Client: Here is my target, a bacterial polymerase nucleotidyl transferase domain-containing protein: MSLPTFDTHGNLPAGIHLATWQEVKEILAFNPRRQELLSGLKLACESLKQVGCPRIYIGGSFATNKEFPGDFDVCWADETVDLEKLAEIDPVLLDFKNQRAAQKAKYGGELFLASDIADLHFFEDYLAFFQKDKVRGNAKGIIAIDL

And here is the starting design, a 69-residue minibinder: MAKELSKEELEKVYDEVLEEILRENKNAEDAEEQLRRSVIDLRIAGLGEDEDLLRAFVERALKAIEERQ

A model of the two together, with the target as the first chain:
């Protein structure tokens, strides 16, 4: 099933929307900048798949109808991942220094562990944090891709 | 096996990690980034298997980092 239509604020409706890479490409990669961002994300996901990551979640402005997102914001399901192997094959994905500068340089975006605490005020994890529209205070949709 | 620590021993390891983070980092952003990496290292070392204990550590570490500001 394809992604639902964007709401009047440019967000996906609330909920986690399972999609394939092809559906994301068709719906969200509608200009060259978005195609570049998706290409970088797919490369990062090759490493994550190799270490047993079962799913990613795409949030932020990439998961909206914003014409030119600056980067992508993704969290990955980390609880079953072989972190030692990840540190060996792609240590950039575990490099959080300088606001994930190494990740931005290599992949064009930021990747977070879904179970990490994102919000010190409520101690929310990144999966919950991504589903909130901070400007409006309401829920917004995110995209899941199984790897 | 060195990974067979009691809860009390594991909490001492966690306290030492936090002490080092606070000693090595002057600002909250750098301390938080080091904390997130230290949690990865603890999990790789097999010292994160008690998920509730690890989460409780992370929560109090984040509070300690914030309170220092």
């Amino acid at each position: 099933m394809s992604l639902p239509t964007f709401d009047t604020h440019g967000n996906l409706p609330a909920g986690i929307h399972l999609a394939t890479w092809q559906e994301v490409k068709e719906i969200l990669a509608f200009n060259p900048r978005r195609q570049e961002l998706l290409s970088g994300l797919k490369l990062a996901c090759e490493s994550l798949k190799q270490v047993g990551c079962p799913r990613i979640y795409i949030g932020g402005s990439f998961a909206t109808n914003k014409e030119f997102p600056g980067d992508f914001d993704v969290c990955w399901a980390d609880e079953t991942v072989d972190l030692e192997k990840l540190a060996e094959i792609d240590p950039v994905l575990l490099d959080f220094k300088n606001q994930r500068a190494a990740q931005k340089a290599k992949y064009g975006g930021e990747l977070f562990l879904a179970s990490d605490i994102a919000d010190l005020h409520f101690f929310e994890d990144y999966l919950a944090f991504f589903q909130k529209d901070k400007v409006r205070g309401n829920a917004k949709g995110i995209i899941a891709i199984d790897l | 096996m060195a990974k067979e620590l009691s809860k009390e021993e594991l909490e001492k390891v966690y306290d030492e990690v936090l002490e080092e983070i606070l000693r090595e980092n002057k600002n909250a952003e750098d301390a938080e980034e080091q904390l997130r990496r230290s949690v990865i290292d603890l999990r790789i070392a097999g010292l994160g298997e008690d998920e509730d204990l690890l989460r409780a550590f992370v929560e109090r570490a984040l509070k300690a980092i914030e309170e220092r500001q």

Where do they meet?

Consultant: The site is mostly loops. It includes the target's hydrophobic Leu83, Leu94, Phe96, Leu113, Ile117, Leu120 and Phe123, its acidic Asp78, Glu79, Glu84 and Asp116, and a polar run from Lys97 to Gln99. The binder faces it with its second and third helices. All structures and binding outcomes here are computed, not measured.

Client: What happens with the binder swaps Arg37Val and Leu62Tyr? Arg37, in the second helix, hydrogen-bonds to the backbone of the target's Leu94. Leu62, in the third, rests against Ile117 and Leu120.

Consultant: The pair is expected to reduce affinity sharply. Val37 only grazes Leu94 and Phe96, and Tyr62 keeps just Leu120. The binder's Arg36 and Val58 also lose Ile117, and its Ile40 loses Leu83. Valine cannot replace arginine's hydrogen bond and tyrosine may fit poorly, but either swap could be responsible.

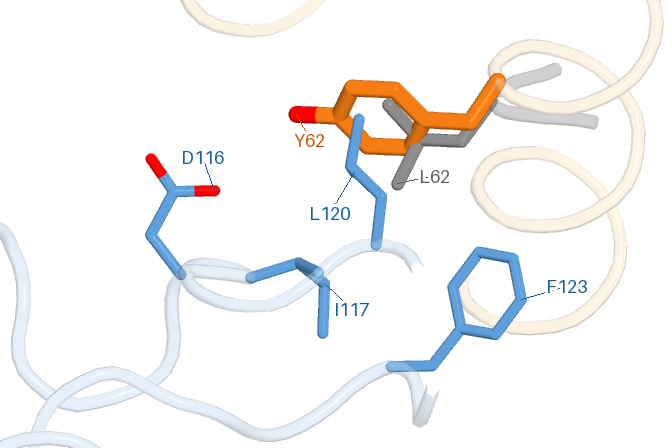
Leu62Tyr near the target's Ile117 and Leu120, with the old side chain gray, the new one orange and target residues blue. These views use one predicted model apiece and draw its polar contacts as dashes; the text goes by what most predictions agree on, which may be fewer bonds.

Client: Back on the starting design, what about Arg37Leu with Ile44Val? Ile44, also in the second helix, sits against the target's Leu83 and Glu84.

Consultant: This variant is far less likely to bind, by the model, and has no reliable placement. Leucine cannot bond to the Leu94 backbone, and valine offers Leu83 less surface, so both may contribute.

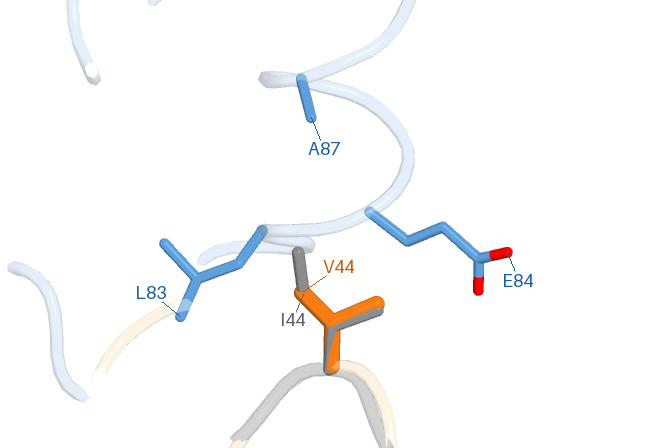
Ile44Val overlaid on the earlier pose, beside the target's Leu83 and Glu84.

Client: And Arg55Glu alone? From the third helix, Arg55 lies against the target's Ile117 and hydrogen-bonds to the Phe123 backbone.

Consultant: Predicted affinity falls steeply, and the binder's position becomes uncertain. Glutamate is shorter and cannot donate a hydrogen bond to a backbone carbonyl, which probably undoes this attachment.

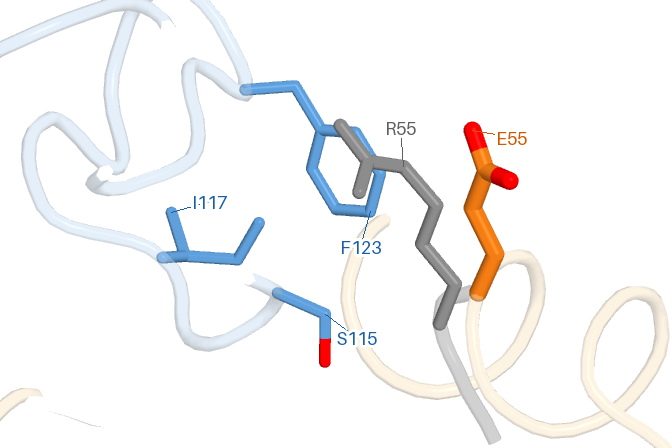
Arg55Glu with the target's Ile117 and Phe123.

Client: How about Arg43Asn? This second-helix arginine forms a salt bridge with the target's Asp78, bonds to its backbone and leans on Leu83.

Consultant: Binding becomes much less likely, by the model, with no trustworthy pose. Asparagine is polar but short and uncharged, so it presumably cannot reproduce arginine's hold on Asp78.

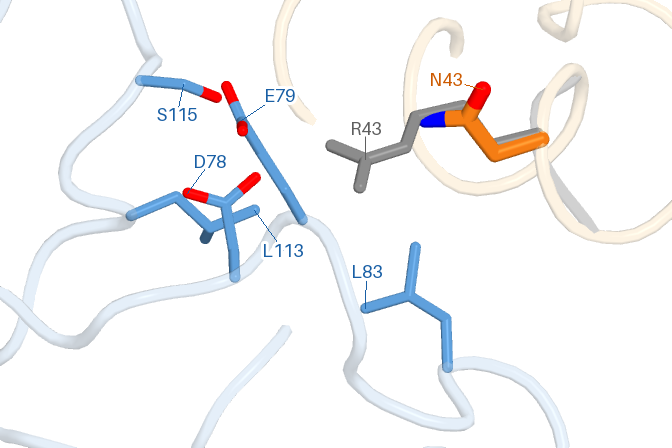
Arg43Asn overlaid on the earlier pose, near the target's Asp78 and Leu83.

Client: Suppose Glu59Arg joins Leu62Phe. Glu59, in the third helix, touches the target's Phe123, while Leu62 covers Ile117 and Leu120.

Consultant: Affinity is expected to stay about the same, so neither swap is kept. Both new residues retain their predecessors' partners. The binder's Val58 trades Ile117 for Phe123 and Arg36 gains packing on Asp116, while Ile40 loses Leu83 and Arg55 its backbone bond. Gains and losses may cancel. Position 59 does not seem to need a negative charge.

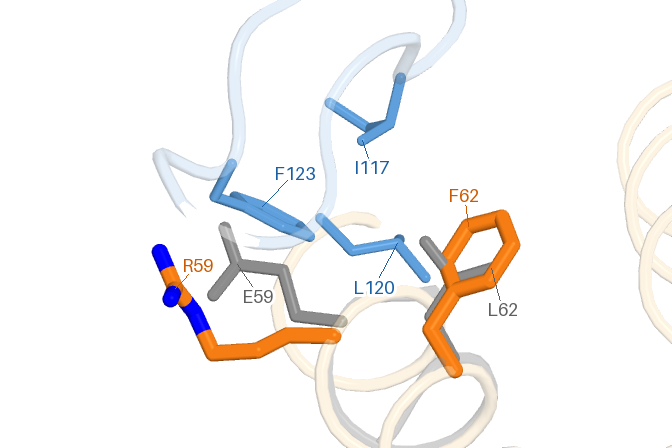
Leu62Phe and Glu59Arg with the target's Ile117, Leu120 and Phe123.

Client: What of Ile40Val with Glu59Asp? Ile40, in the second helix, nestles among the target's Leu83, Leu94, Phe96 and Leu113, and Glu59 meets Phe123.

Consultant: Together they are expected to reduce affinity. The binder adopts a different pose, with Val40 against Asp116 and Ile117, and Asp59 without a lasting contact. Each swap removes just one carbon, which may underfill the hydrophobic cluster, leave Phe123 out of reach, or both.

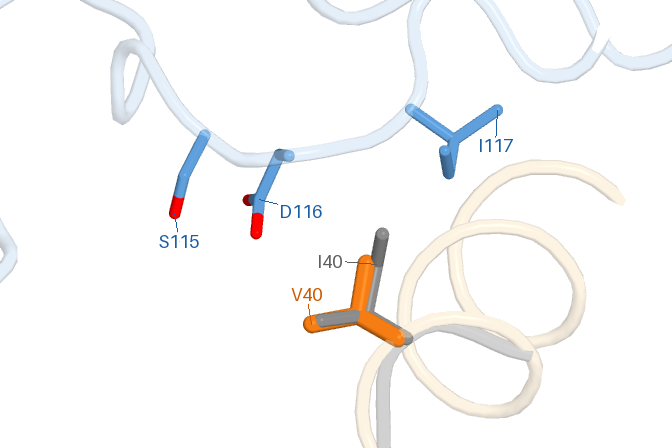
Ile40Val near the target's Asp116 and Ile117, with the old binder laid onto the new pose.

Client: And Ile40Pro, at that same hydrophobic cluster?

Consultant: The model makes this variant far less likely to bind. The pose changes, and Pro40 merely brushes the target's Ser115, Asp116 and Ile117. Proline lacks the backbone hydrogen a helix needs, so it probably distorts the helix as well as giving up isoleucine's packing.

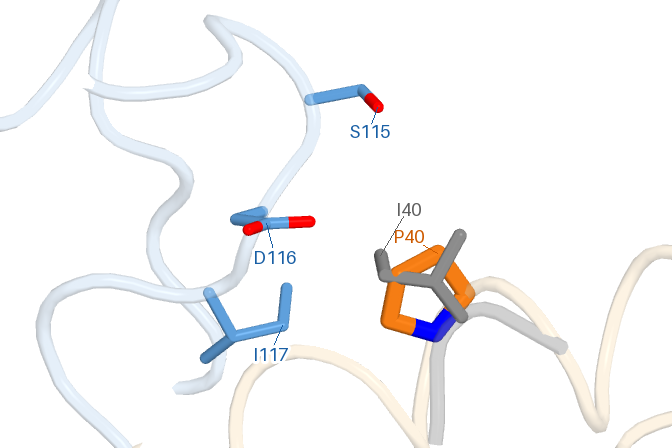
Ile40Pro near the target's Ser115, Asp116 and Ile117, with the old binder laid onto the new pose.

Client: What does Glu33Gln do? Glu33, in the second helix, lies along the target's Phe96 and Lys97 and hydrogen-bonds to the backbone of Asn98 and Gln99.

Consultant: It is expected to reduce affinity greatly, and no dependable pose emerges. The two side chains are nearly the same size, which points to the charged carboxylate. Both its oxygens can accept hydrogen bonds from backbone amides, whereas glutamine replaces one with a donor.

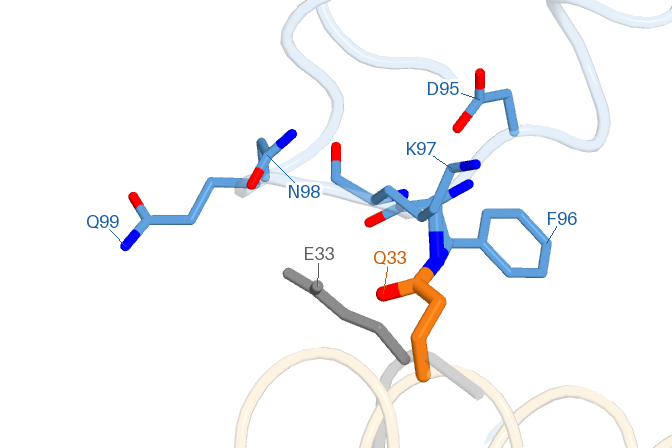
Glu33Gln beside the target's loop from Asp95 to Gln99.

Client: How do Arg43Leu and Leu62Phe fare together? The old residues hold the target's Asp78 and Leu83, and Ile117 and Leu120, respectively.

Consultant: They leave the design much less likely to bind, by the model, and its placement unresolved. Phe62 is tolerated alongside Arg59, so suspicion falls on Leu43, which cannot bond to Asp78. This pair does not isolate it, though.

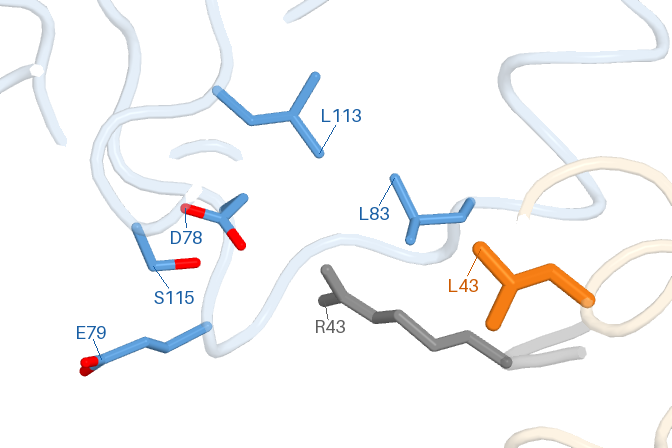
Arg43Leu near the target's Asp78 and Leu83.

Client: What about Glu29Asp? Glu29, in the second helix, hydrogen-bonds to the target's Gln99.

Consultant: Expected affinity is essentially unchanged, and the swap is not adopted. The shorter Asp29 has no steady partner, and the binder's Arg36 loses its salt bridge to Asp116. Neither interaction seems essential.

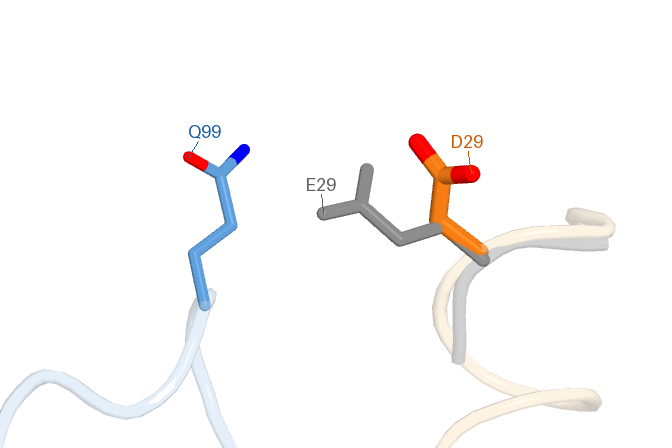
Glu29Asp with the target's Gln99.

Client: And Arg37Trp with Ile44Lys, replacing the bond to the target's Leu94 and the packing on Leu83 and Glu84?

Consultant: This variant is less likely to bind, by the model. Trp37 lies against Leu94, Phe96 and Leu113, while Lys44 touches Leu83 and bonds to the backbone of Asp78, Glu79 and Val81. The binder shifts, bringing its Glu32, Leu35 and Arg36 onto Leu120, but Glu29 loses Gln99 and Glu33 loses Phe96 and Lys97. The new contacts apparently do not make up for disturbing the original fit.

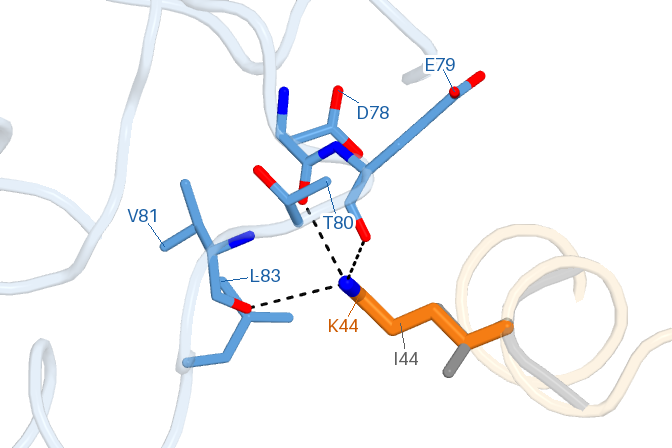
Ile44Lys near the target's Asp78, Glu79, Val81 and Leu83, with the old binder laid onto the new pose.

Client: What if Ile44His alone alters that contact with Leu83 and Glu84?

Consultant: A large drop in affinity is expected, and the model cannot place the binder with confidence. A flat, polar ring probably suits Leu83 less well than isoleucine does. The valine and lysine variants are consistent with a need for both size and hydrophobicity, though each carries another swap.

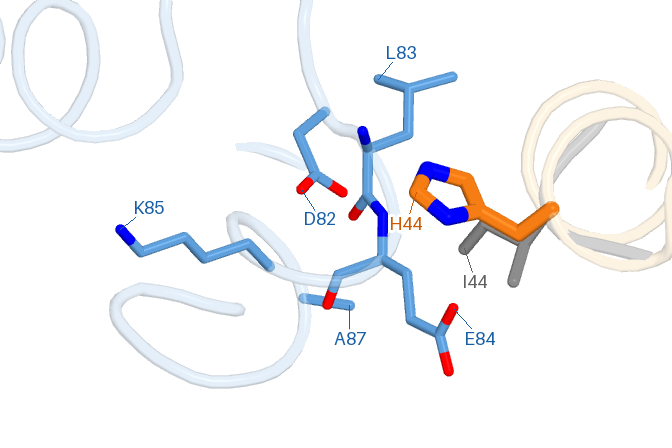
Ile44His overlaid on the earlier pose, near the target's Leu83 and Glu84.

Client: Take Ile40Glu with Arg43Leu. Ile40 fills the cluster around the target's Phe96, and Arg43 pairs with Asp78.

Consultant: Binding is far less likely, by the model, with no convincing pose. In the original arrangement, glutamate would put a charge among hydrophobic side chains, and leucine would remove the salt bridge. Either might be enough.

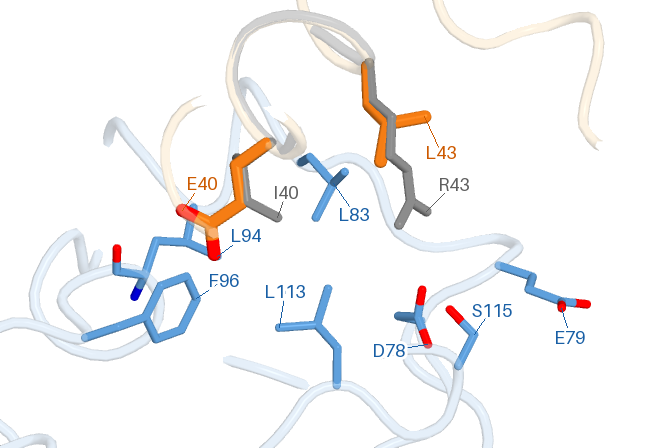
Ile40Glu and Arg43Leu overlaid on the earlier pose, near the target's Asp78, Leu83, Leu94, Phe96 and Leu113.

Client: How does Arg55Thr do, where arginine reaches the target's Ile117 and the Phe123 backbone?

Consultant: It is expected to reduce affinity severely, and the pose is again uncertain. Threonine is neutral, so the glutamate result is probably about more than negative charge. Both replacements lack arginine's reach and its hydrogen-bonding guanidinium tip.

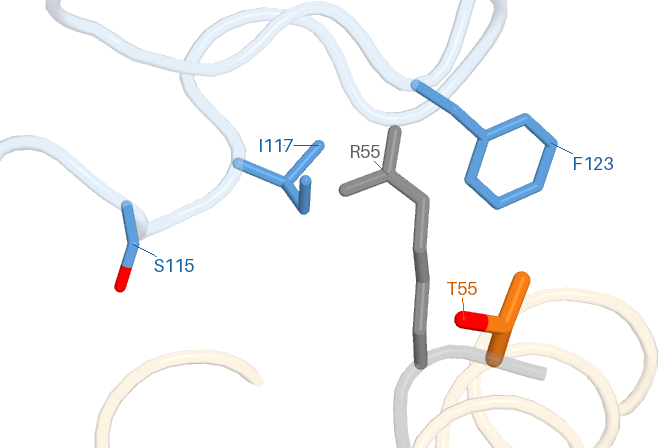
Arg55Thr with the target's Ile117 and Phe123.

Client: And Arg43Lys, opposite the target's Asp78 and Leu83?

Consultant: By the model, this variant is much less likely to bind, and no clear placement appears. Lysine keeps the positive charge, so charge alone seems insufficient. Arginine's broad tip can engage both the side chain and backbone of Asp78, which asparagine, leucine and lysine presumably cannot match.

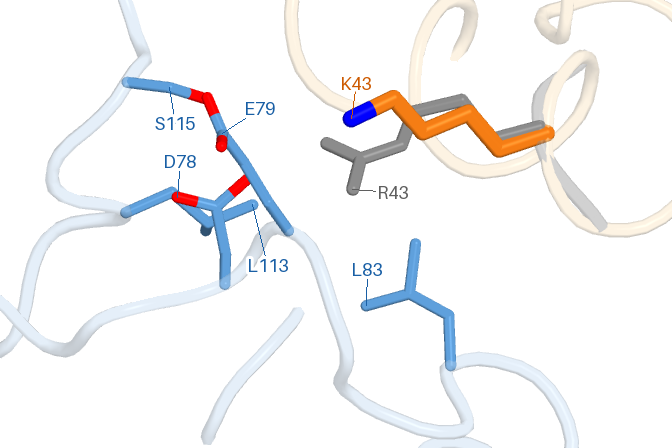
Arg43Lys overlaid on the earlier pose, near the target's Asp78 and Leu83.

Client: What about Glu59Ile, where glutamate touches the target's Phe123?

Consultant: This swap is expected to enhance affinity, and the variant becomes the best design so far. Ile59 rests on the same Phe123, so the likely gain is a better chemical match: a hydrocarbon side chain against an aromatic ring. That fits the paired variants, in which long but charged arginine keeps the contact and short aspartate loses it.

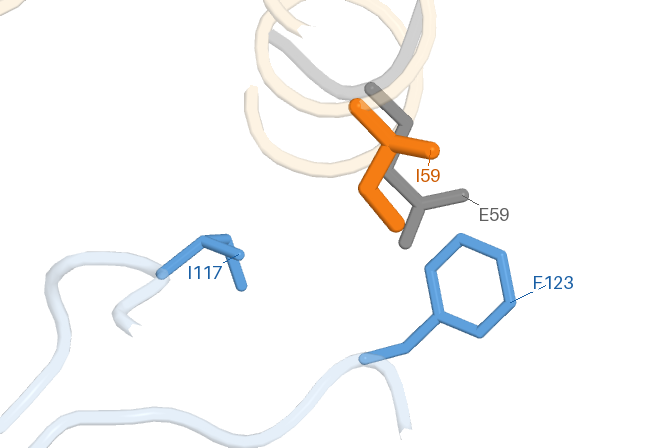
Glu59Ile with the target's Ile117 and Phe123.

Client: With Ile59 in place, what do Arg36His and Glu51Lys do? Arg36, in the second helix, touches the target's Phe96, forms a salt bridge with Asp116 and bonds to the Ile117 backbone. Glu51, in the third, lies near the like-charged Glu79.

Consultant: The variant is more likely to bind, by the model, than the best design so far, and both swaps are kept. His36 sits against Phe96 and Asp116 without arginine's polar bonds, and Lys51 has no persistent contact. The ring may fit well, or removing Glu51 may ease repulsion from Glu79. The contacts do not settle which matters.

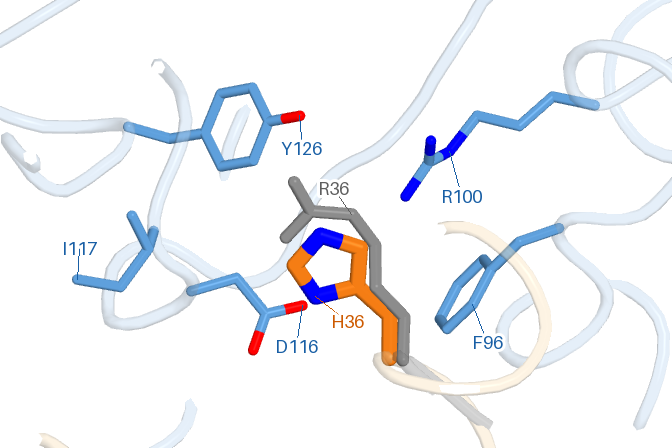
Arg36His with the target's Phe96, Arg100, Asp116 and Ile117.

Client: Which design comes out best overall?

Consultant: The one carrying Arg36His, Glu51Lys and Glu59Ile. It has a confidently modelled interface and is expected to bind more tightly than the start. Its sequence is: MAKELSKEELEKVYDEVLEEILRENKNAEDAEEQLHRSVIDLRIAGLGEDKDLLRAFVIRALKAIEERQ

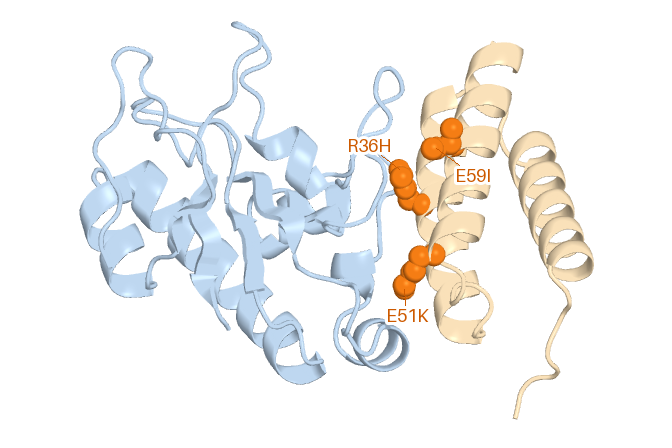
The whole final complex, with the target pale blue, the binder pale orange and side chains that differ from the start as orange spheres.

Client: So what does this target want from a binder?

Consultant: The predictions favor keeping the binder's Glu33 for the Asn98 and Gln99 backbone, Arg43 for Asp78, and Arg55 for Ile117 and the Phe123 backbone. Even close substitutes fare badly at 33 and 43. Arg37, bonded to Leu94, also looks worth keeping, though it is only ever changed in pairs.

They favor hydrophobic packing from Ile40 in the cluster of Leu83, Leu94, Phe96 and Leu113, from Ile44 on Leu83, and from Ile59 on Phe123. Leucine at 62, or perhaps phenylalanine, suits Ile117 and Leu120. Position 29 tolerates a shorter acid, and His36 and Lys51 are favored as a pair.

They argue against proline at 40, smaller or polar residues at 40 and 44, and trading the backbone-binding side chains for extra contacts that shift the pose.